# Tuning a minibinder against a gluconolactonase

The target is a protein from Planctomycetota annotated as a gluconolactonase; the sequence may cover just one domain.

Target sequence: MNRFHWWTVSAAALLVCCVAAAQDKDKATQVVEVKDIKLTIPKAWKQEKPSNQFRVAQFKIDAAEGDKDGGELVITQFGGGGGGVDDNIKRWVNQFEAKDRKVKVTKGKSSHGEYIVVDATGTYLKPDGPPIAGKTKPTPGSRVLNIMLMVEDKGSYFLKLAGPEKTIAGAATDLRSSFGAKADDEKEYKAN

The starting design is a 63-residue minibinder with three helices: MRSELFERLLRIQEEFLRRGASPEEFERFVQKFVDENGDVDADEINAILDEYSRELRRRRRAA

This is the structural model for those sequences.
Amino acid sequence: MNRFHWWTVSAAALLVCCVAAAQDKDKATQVVEVKDIKLTIPKAWKQEKPSNQFRVAQFKIDAAEGDKDGGELVITQFGGGGGGVDDNIKRWVNQFEAKDRKVKVTKGKSSHGEYIVVDATGTYLKPDGPPIAGKTKPTPGSRVLNIMLMVEDKGSYFLKLAGPEKTIAGAATDLRSSFGAKADDEKEYKAN
Amino acid sequence: MRSELFERLLRIQEEFLRRGASPEEFERFVQKFVDENGDVDADEINAILDEYSRELRRRRRAA
């Protein structure tokens, strides 16, 4: 009686379909090893060759509908140094014009360590030209997430997600998920 | 406003550029600079390293 083998094949096919459907709903991701940490990155984010040794990973993010420019994720690690939490928050906030900026600073705990998120929207003072000139180009409608991820015994990883507000809004949850963070589990951080 | 450490590094960068040092040599110096000074800004370090390669290429074309 060989008819039971045919039904078992059908059951296996159904299981594969369920797995594929789940992946389509949750966005395809890949694990990227970045020195001491593993990040779960959307496959749609295009990895680029880093421009220097301190950029430990770099990704381009396609523009959301209606945006002319895409986003960028840059991950920087020094091994040590890179400044304290409050000094970095101050520097990141001051990359935005004061009059229209909105800033939310939160803290959380991930499997890689404690982290701080500085989420700013407004007119970003984008560096323009050679650094010695010290010039910036005011860029309205920007959003930047700066994350300081403190990895025990390895120093801090600095994750900067920057671009047009709509594009970055679509990527912000994915960035947090990449290192196991959830916005709903975070608490307000009060810088001094 | 640019940090005092960044201003120092900009002056040192000019010395490296003037003698045509490779980007790798300048990056090794910057690593030592970061280790010794501690409180550096990731955006500033990335900016100066990216500019070094661009400016070195520009000077090589002009020569």

The target's site includes a loop from Ser51 to Arg55, a strand carrying Thr76 and Phe78, a glycine-rich loop, and a helix bearing Arg91 and Gln95. Nearby are Phe158, Lys160 and a loop leading to Pro131 and Ile132.

All structures and effects on binding here are a model's reasonable guesses, not measurements. Each variant changes the binder and is compared with the template, the best design so far.

## E27N + A42L

This variant is predicted to impair binding. The binder's Asn27 loses the hydrogen bond that Glu27 makes to the target's Gln53. Leu42 trades the target's Thr76 for Gly82, while the binder's Val40 leaves the target's Phe78. Leucine may crowd a spot that fits alanine.

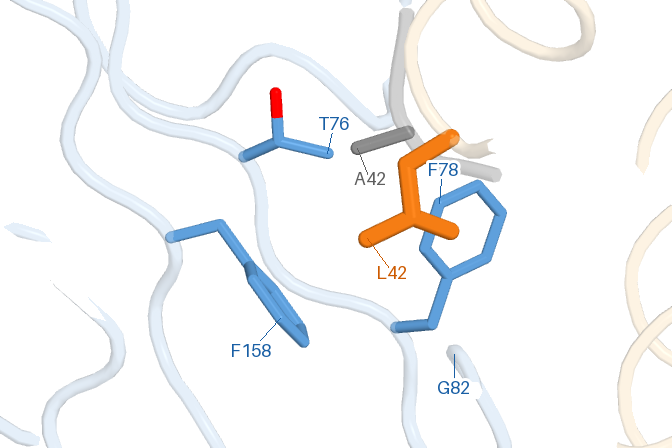
A42L beside the target's Thr76, Phe78, Gly82 and Phe158, with the old side chain gray, the new one orange and target residues blue. Throughout, dashed lines are the polar contacts of just the one model drawn; the description keeps to bonds found in a majority of the models.

## F6V + N46S

The model rates this pair less likely to bind. Valine no longer reaches the target's Pro131, which the binder's Phe6 covers. Ser46 hydrogen-bonds to the target's Asn52 and Arg55 but drops the bond to Thr76. Either shortening could be responsible.

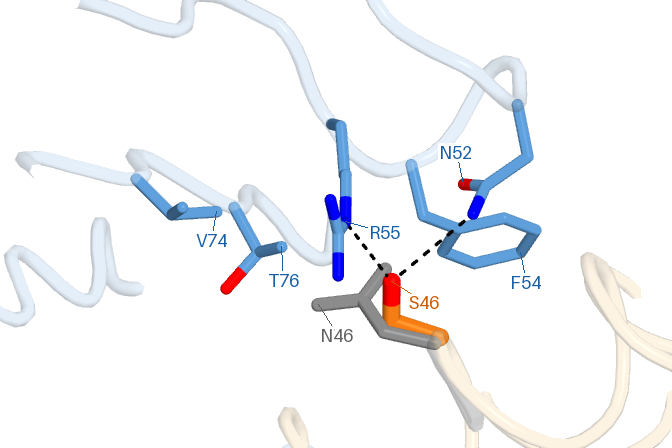
N46S with the target's Asn52, Phe54, Arg55 and Thr76.

## E27D + E51D

Shortening these two acids is predicted to improve binding, and the variant becomes the template. The binder's Asp27 retains the backbone hydrogen bond to the target's Gln53, and Asp51 still lies against the target's Pro130 and Pro131. The binder's Val34 gains the target's Phe54, but such small shifts hardly explain the result.

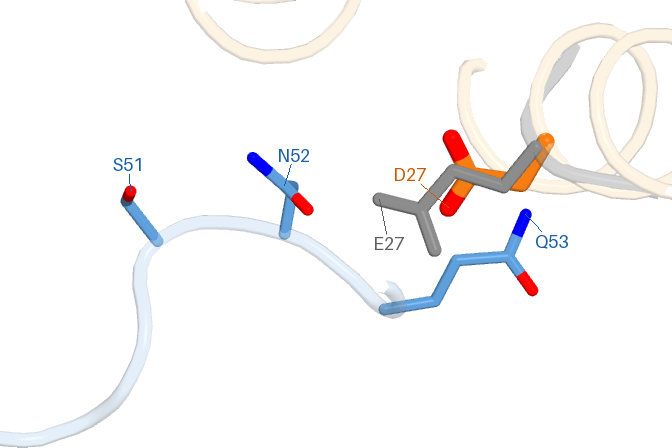
E27D near the target's Ser51, Asn52 and Gln53.

## D43E + D50Q

This variant is far less likely to bind, by the model, which cannot place it confidently. In the template, Asp43 pairs with the target's Lys160 and Gln95, and Asp50 with the target's Arg55, Ser51 and Asn52. Lengthening both while neutralizing one plausibly disturbs two salt bridges at once.

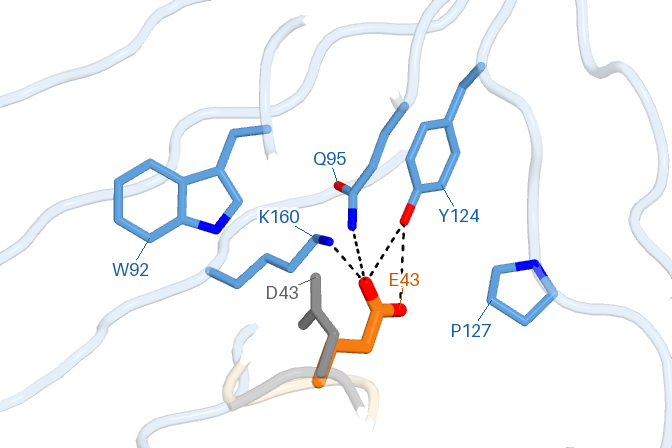
D43E among the target's Trp92, Gln95 and Lys160.

## D41P + N46D

Predicted binding weakens with these changes. The binder's Pro41 still touches the target's Arg91 but cannot form Asp41's salt bridge. Asp46 gains a salt bridge to the target's Arg55, while the binder's Val30 and Val34 lose their aromatic partners. The losses seem to outweigh the new pair.

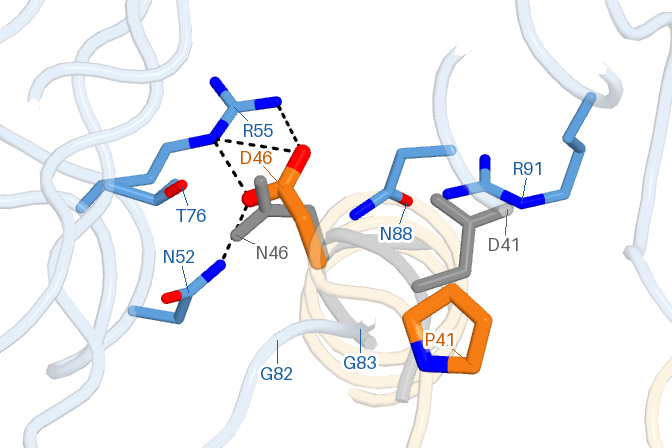
N46D and D41P with the target's Asn52, Arg55, Thr76 and Arg91.

## D35E + N46D

Here the model predicts much poorer binding. The binder's Asp46 again pairs with the target's Arg55 but gives up the hydrogen bond to Thr76, and the binder's Gly38 loses its backbone bond to the target's Gly83. Neither acid at position 35 holds a steady contact, so the size of the drop is unexplained.

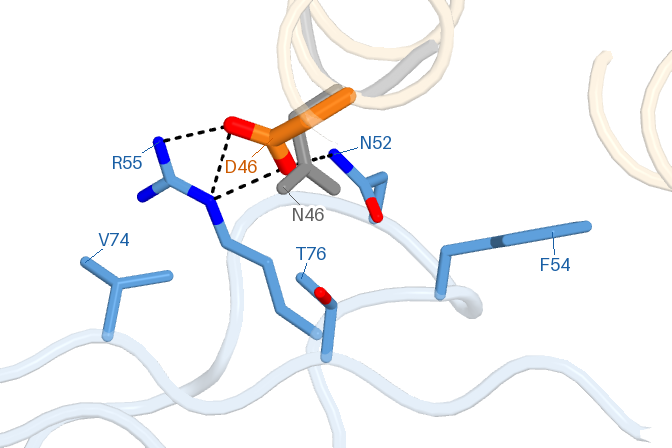
N46D beside the target's Asn52, Arg55 and Thr76.

## R28K + D39S

These changes are predicted to impair binding. The binder's position 28 only grazes the target's Gln53 either way. Ser39 removes a charge near the target's Asp87, but also a salt bridge to Arg91, and the binder's Gly38 loses its bond to the target's Gly83. The attraction may matter more than the repulsion.

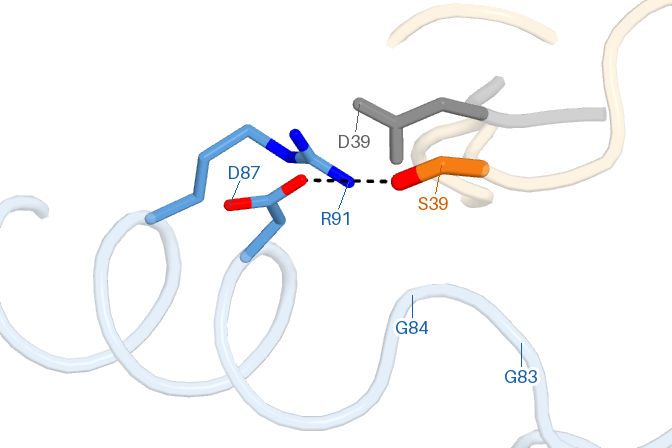
D39S near the target's Gly83, Gly84, Asp87 and Arg91.

## Q31I + V34A

By the model, this variant is more likely to bind, and it becomes the template. The binder's Ile31 packs against the target's Gln53 as well as Phe54, while Ala34 keeps only the target's Phe78. The binder's Asp35 gains a hydrogen bond to the backbone of the target's Gly79. A nonpolar side chain on Phe54, with less bulk one turn along, may seat the second helix better.

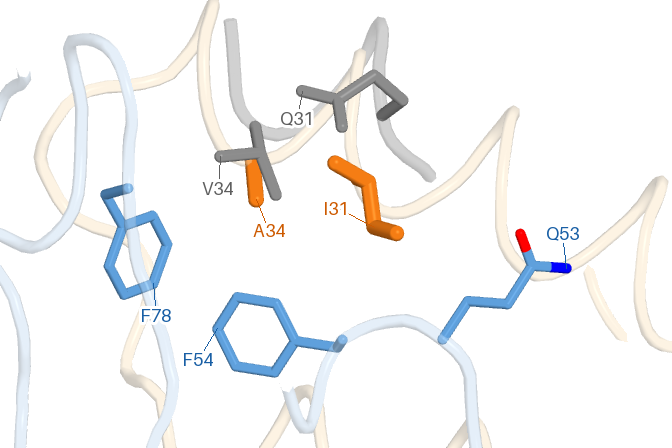
V34A and Q31I against the target's Gln53, Phe54 and Phe78.

## A34N + I45L

A large loss of binding is predicted. The binder's Asn34 scarcely meets the target's Phe78, and Asp35 loses its bond to the target's Gly79. Leu45 reaches the target's Phe78 in addition to Phe54, without rescuing the variant. A polar amide is probably a poor substitute for a methyl beside this ring.

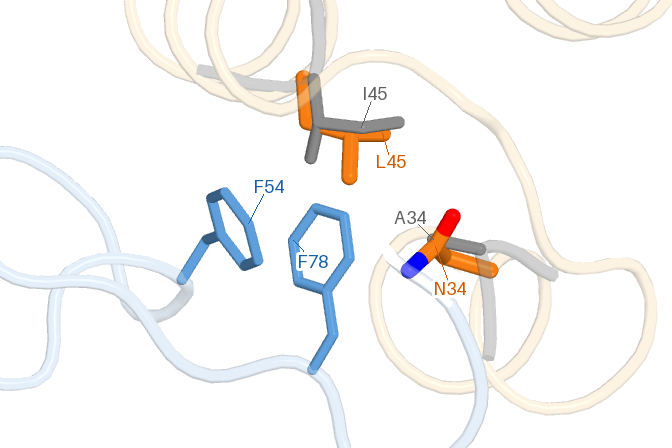
I45L and A34N with the target's Phe54 and Phe78.

## D27Y + S53E

The model finds this pair much less likely to bind. The binder's Tyr27 reaches the target's Phe54 but forfeits Asp27's hydrogen bond to the backbone of the target's Gln53. The binder's bonds from Glu24 and Asp35 also vanish, and its new Glu53 only brushes the target. Added packing apparently cannot replace these polar links.

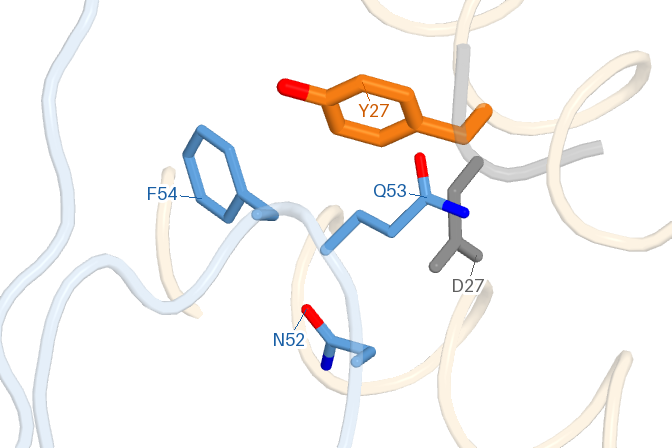
D27Y beside the target's Asn52, Gln53 and Phe54.

## I31R + A34F

Enlarging both residues is predicted to impair binding sharply. The binder's Arg31 stays on the target's Phe54 but brings positive charge near the target's Lys35. Phe34 extends to the target's Gly81, and the binder's Glu24 and Asp35 again lose their hydrogen bonds. Repulsion, bulk or both may displace the helix.

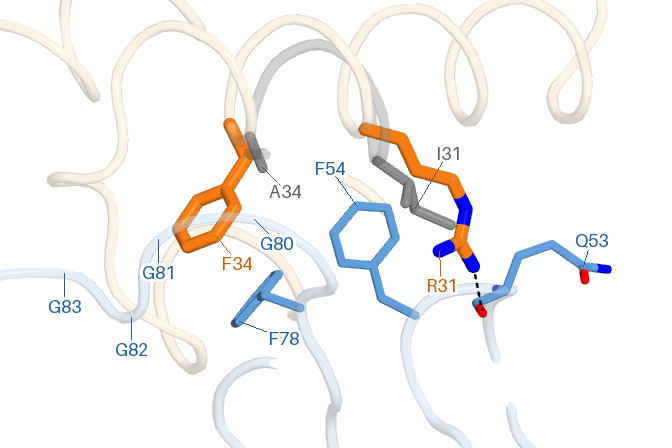
I31R and A34F with the target's Gln53, Phe54, Phe78 and Gly81.

## A47D + L49P + S53T

This combination is far less likely to bind, and the model finds no reliable placement for it. The template's Ala47 rests on the target's Pro131 and Leu49 on the target's Asn52 and Phe54; the binder's Ser53 has no lasting contact. Proline lacks the backbone NH a helix needs, making it the leading suspect, though the changes are not separated.

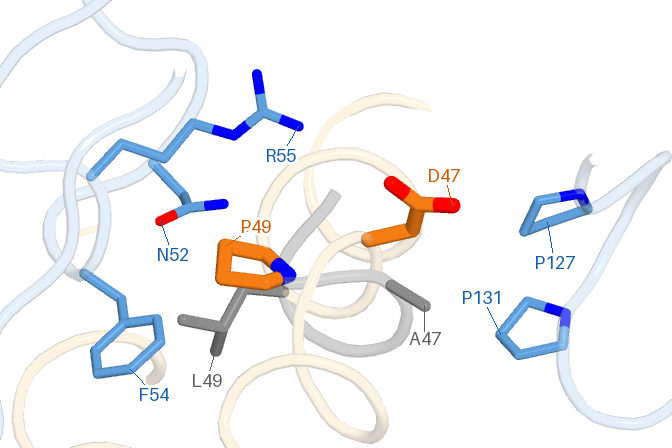
L49P and A47D, laid onto the template's pose, near the target's Asn52, Phe54 and Pro131.

## E24N + D51W

Binding is predicted to suffer. The binder's Asn24 adds a hydrogen bond to the target's Gln53, and Trp51 covers the target's Pro130 as well as Pro131. However, the binder's Ala47 loses Pro131, so the large ring may displace existing packing.

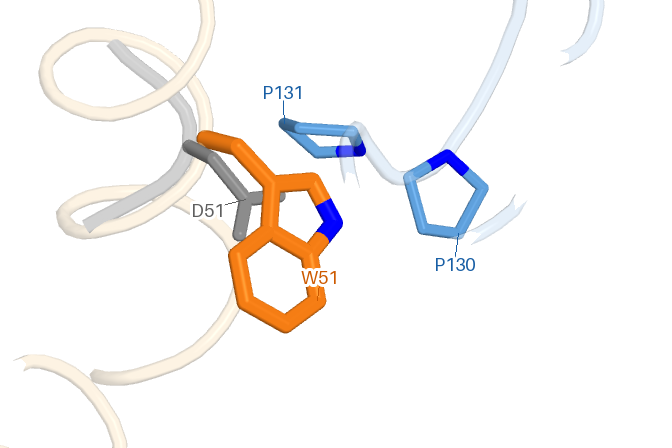
D51W against the target's Pro130 and Pro131.

## N46D + A47H + R54A

Together these are predicted to improve binding, giving a new template. The binder's Asp46 forms a salt bridge with the target's Arg55 and keeps hydrogen bonding to Asn52. His47 stays on the target's Pro131 and adds a hydrogen bond to the backbone of Gly129, while the binder's Ile48 also reaches that proline. The binder's position 54 has no steady contact before or after. Since N46D also appears in two poorer variants, its salt bridge alone cannot take the credit.

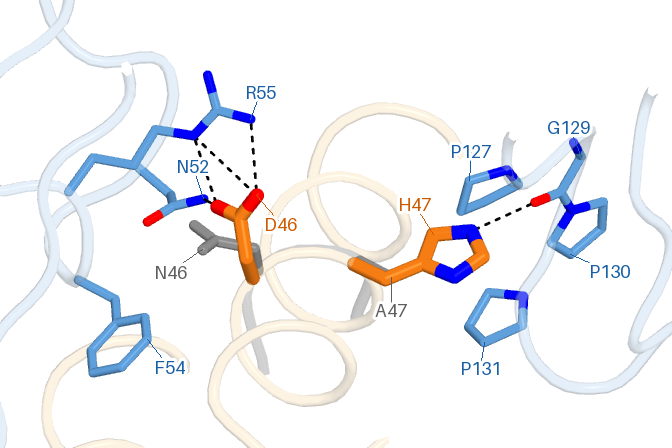
N46D and A47H with the target's Asn52, Arg55, Gly129 and Pro131.

## R2F + I12E + I45L

The model considers this variant less likely to bind. The binder's Phe2 touches the target's Ile132 but cannot make arginine's hydrogen bond to its backbone. Leu45 again reaches the target's Phe78 as the binder's Val40 leaves it. Glu12 stays clear of the interface, so any effect probably acts through the binder's fold.

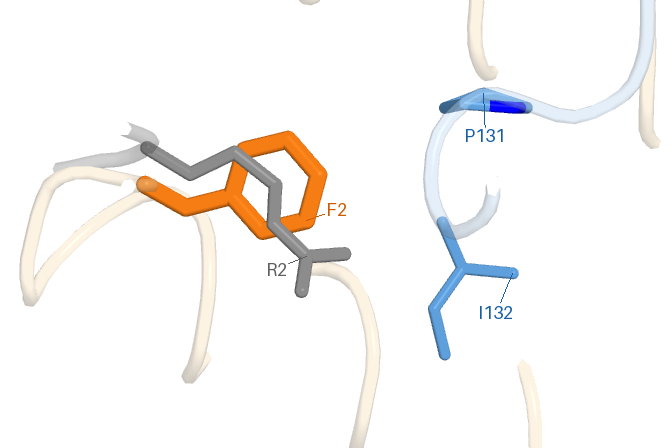
R2F near the target's Pro131 and Ile132.

## R2F + D41P

This pairing is predicted to impair binding. The binder's Phe2 loses the target's Ile132 and only skims Pro131. With Pro41 in place, the target's Arg91 loses its salt bridges to the binder's Asp39 and Asp41 and pairs with Asp43 instead, seemingly a poor exchange.

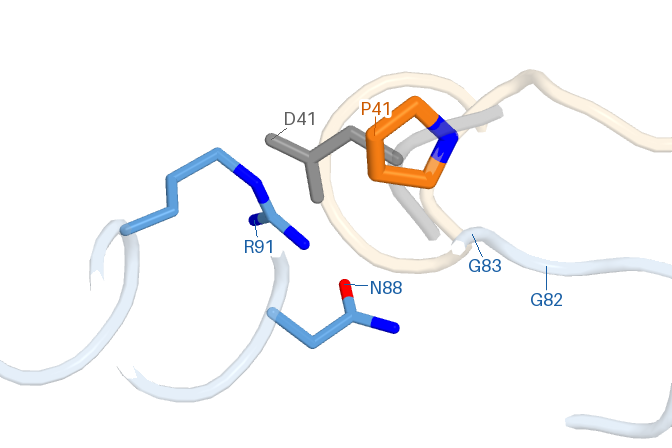
D41P with the target's Gly82, Gly83, Asn88 and Arg91.

## D41P + I45L

Predicted binding falls steeply. The target's Arg91 again trades two acidic partners for the binder's Asp43. Leu45 adds contact with the target's Phe78, but the binder's Asp35 loses its bond to the target's Gly79. Every variant with either change fares worse, although neither is tested alone.

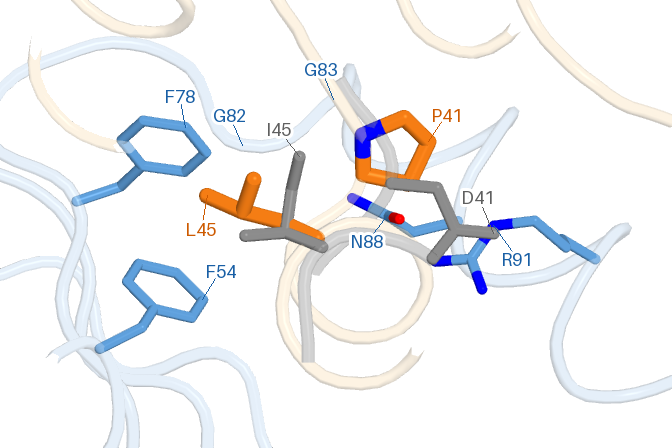
D41P and I45L beside the target's Phe54, Phe78 and Arg91.

## R28T + D41R + D43L

By the model, this variant is much less likely to bind. The binder's Thr28 remains peripheral, but Arg41 puts positive charge beside the target's Arg91, and Leu43 abandons the bonds to the target's Gln95 and Lys160. The binder's Glu44 picks up Arg91 as Asp39 loses it, which apparently cannot offset removing two acids from a basic patch.

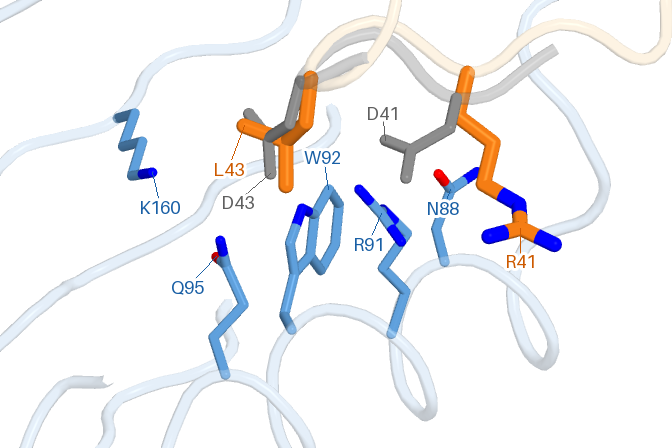
D41R and D43L among the target's Arg91, Gln95 and Lys160.

## The final design

The best design carries E27D + Q31I + V34A + N46D + A47H + E51D + R54A: MRSELFERLLRIQEEFLRRGASPEEFDRFVIKFADENGDVDADEIDHILDDYSAELRRRRRAA

It is predicted to bind far better than the starting design, and its modelled interface is confident.

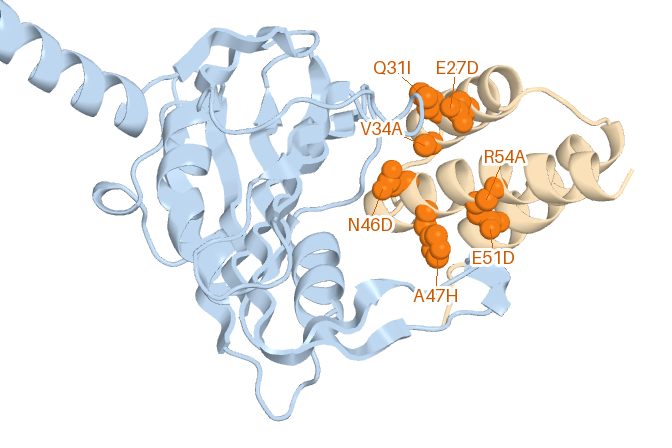
The final complex, with the target pale blue, the binder pale orange and side chains that differ from the start as orange spheres.

## What this target wants

The predictions favor acids facing the target's basic residues: binder Asp39 and Asp41 at Arg91, Asp43 at Lys160, and Asp46 and Asp50 at Arg55.

Around the target's Phe54 and Phe78, they favor closely fitted nonpolar side chains: the binder's Ile31, Val40, Ile45 and Leu49, with small alanines at 34 and 42. The binder's Phe6, Leu10 and Ile48 cover the target's Pro131.

At the edges, they favor side chains that hydrogen-bond to the target's backbone: binder Arg2 to Ile132, Asp27 to Gln53, Asp35 to Gly79 and His47 to Gly129.

The predictions argue against removing the binder's interface acids, placing arginine at 31 or 41, putting proline at 41 or 49, using leucine at 42 or 45, and adding large rings at 2, 27, 34 or 51. Because every variant combines changes, these preferences are inferences from patterns, and none isolates a single residue's effect.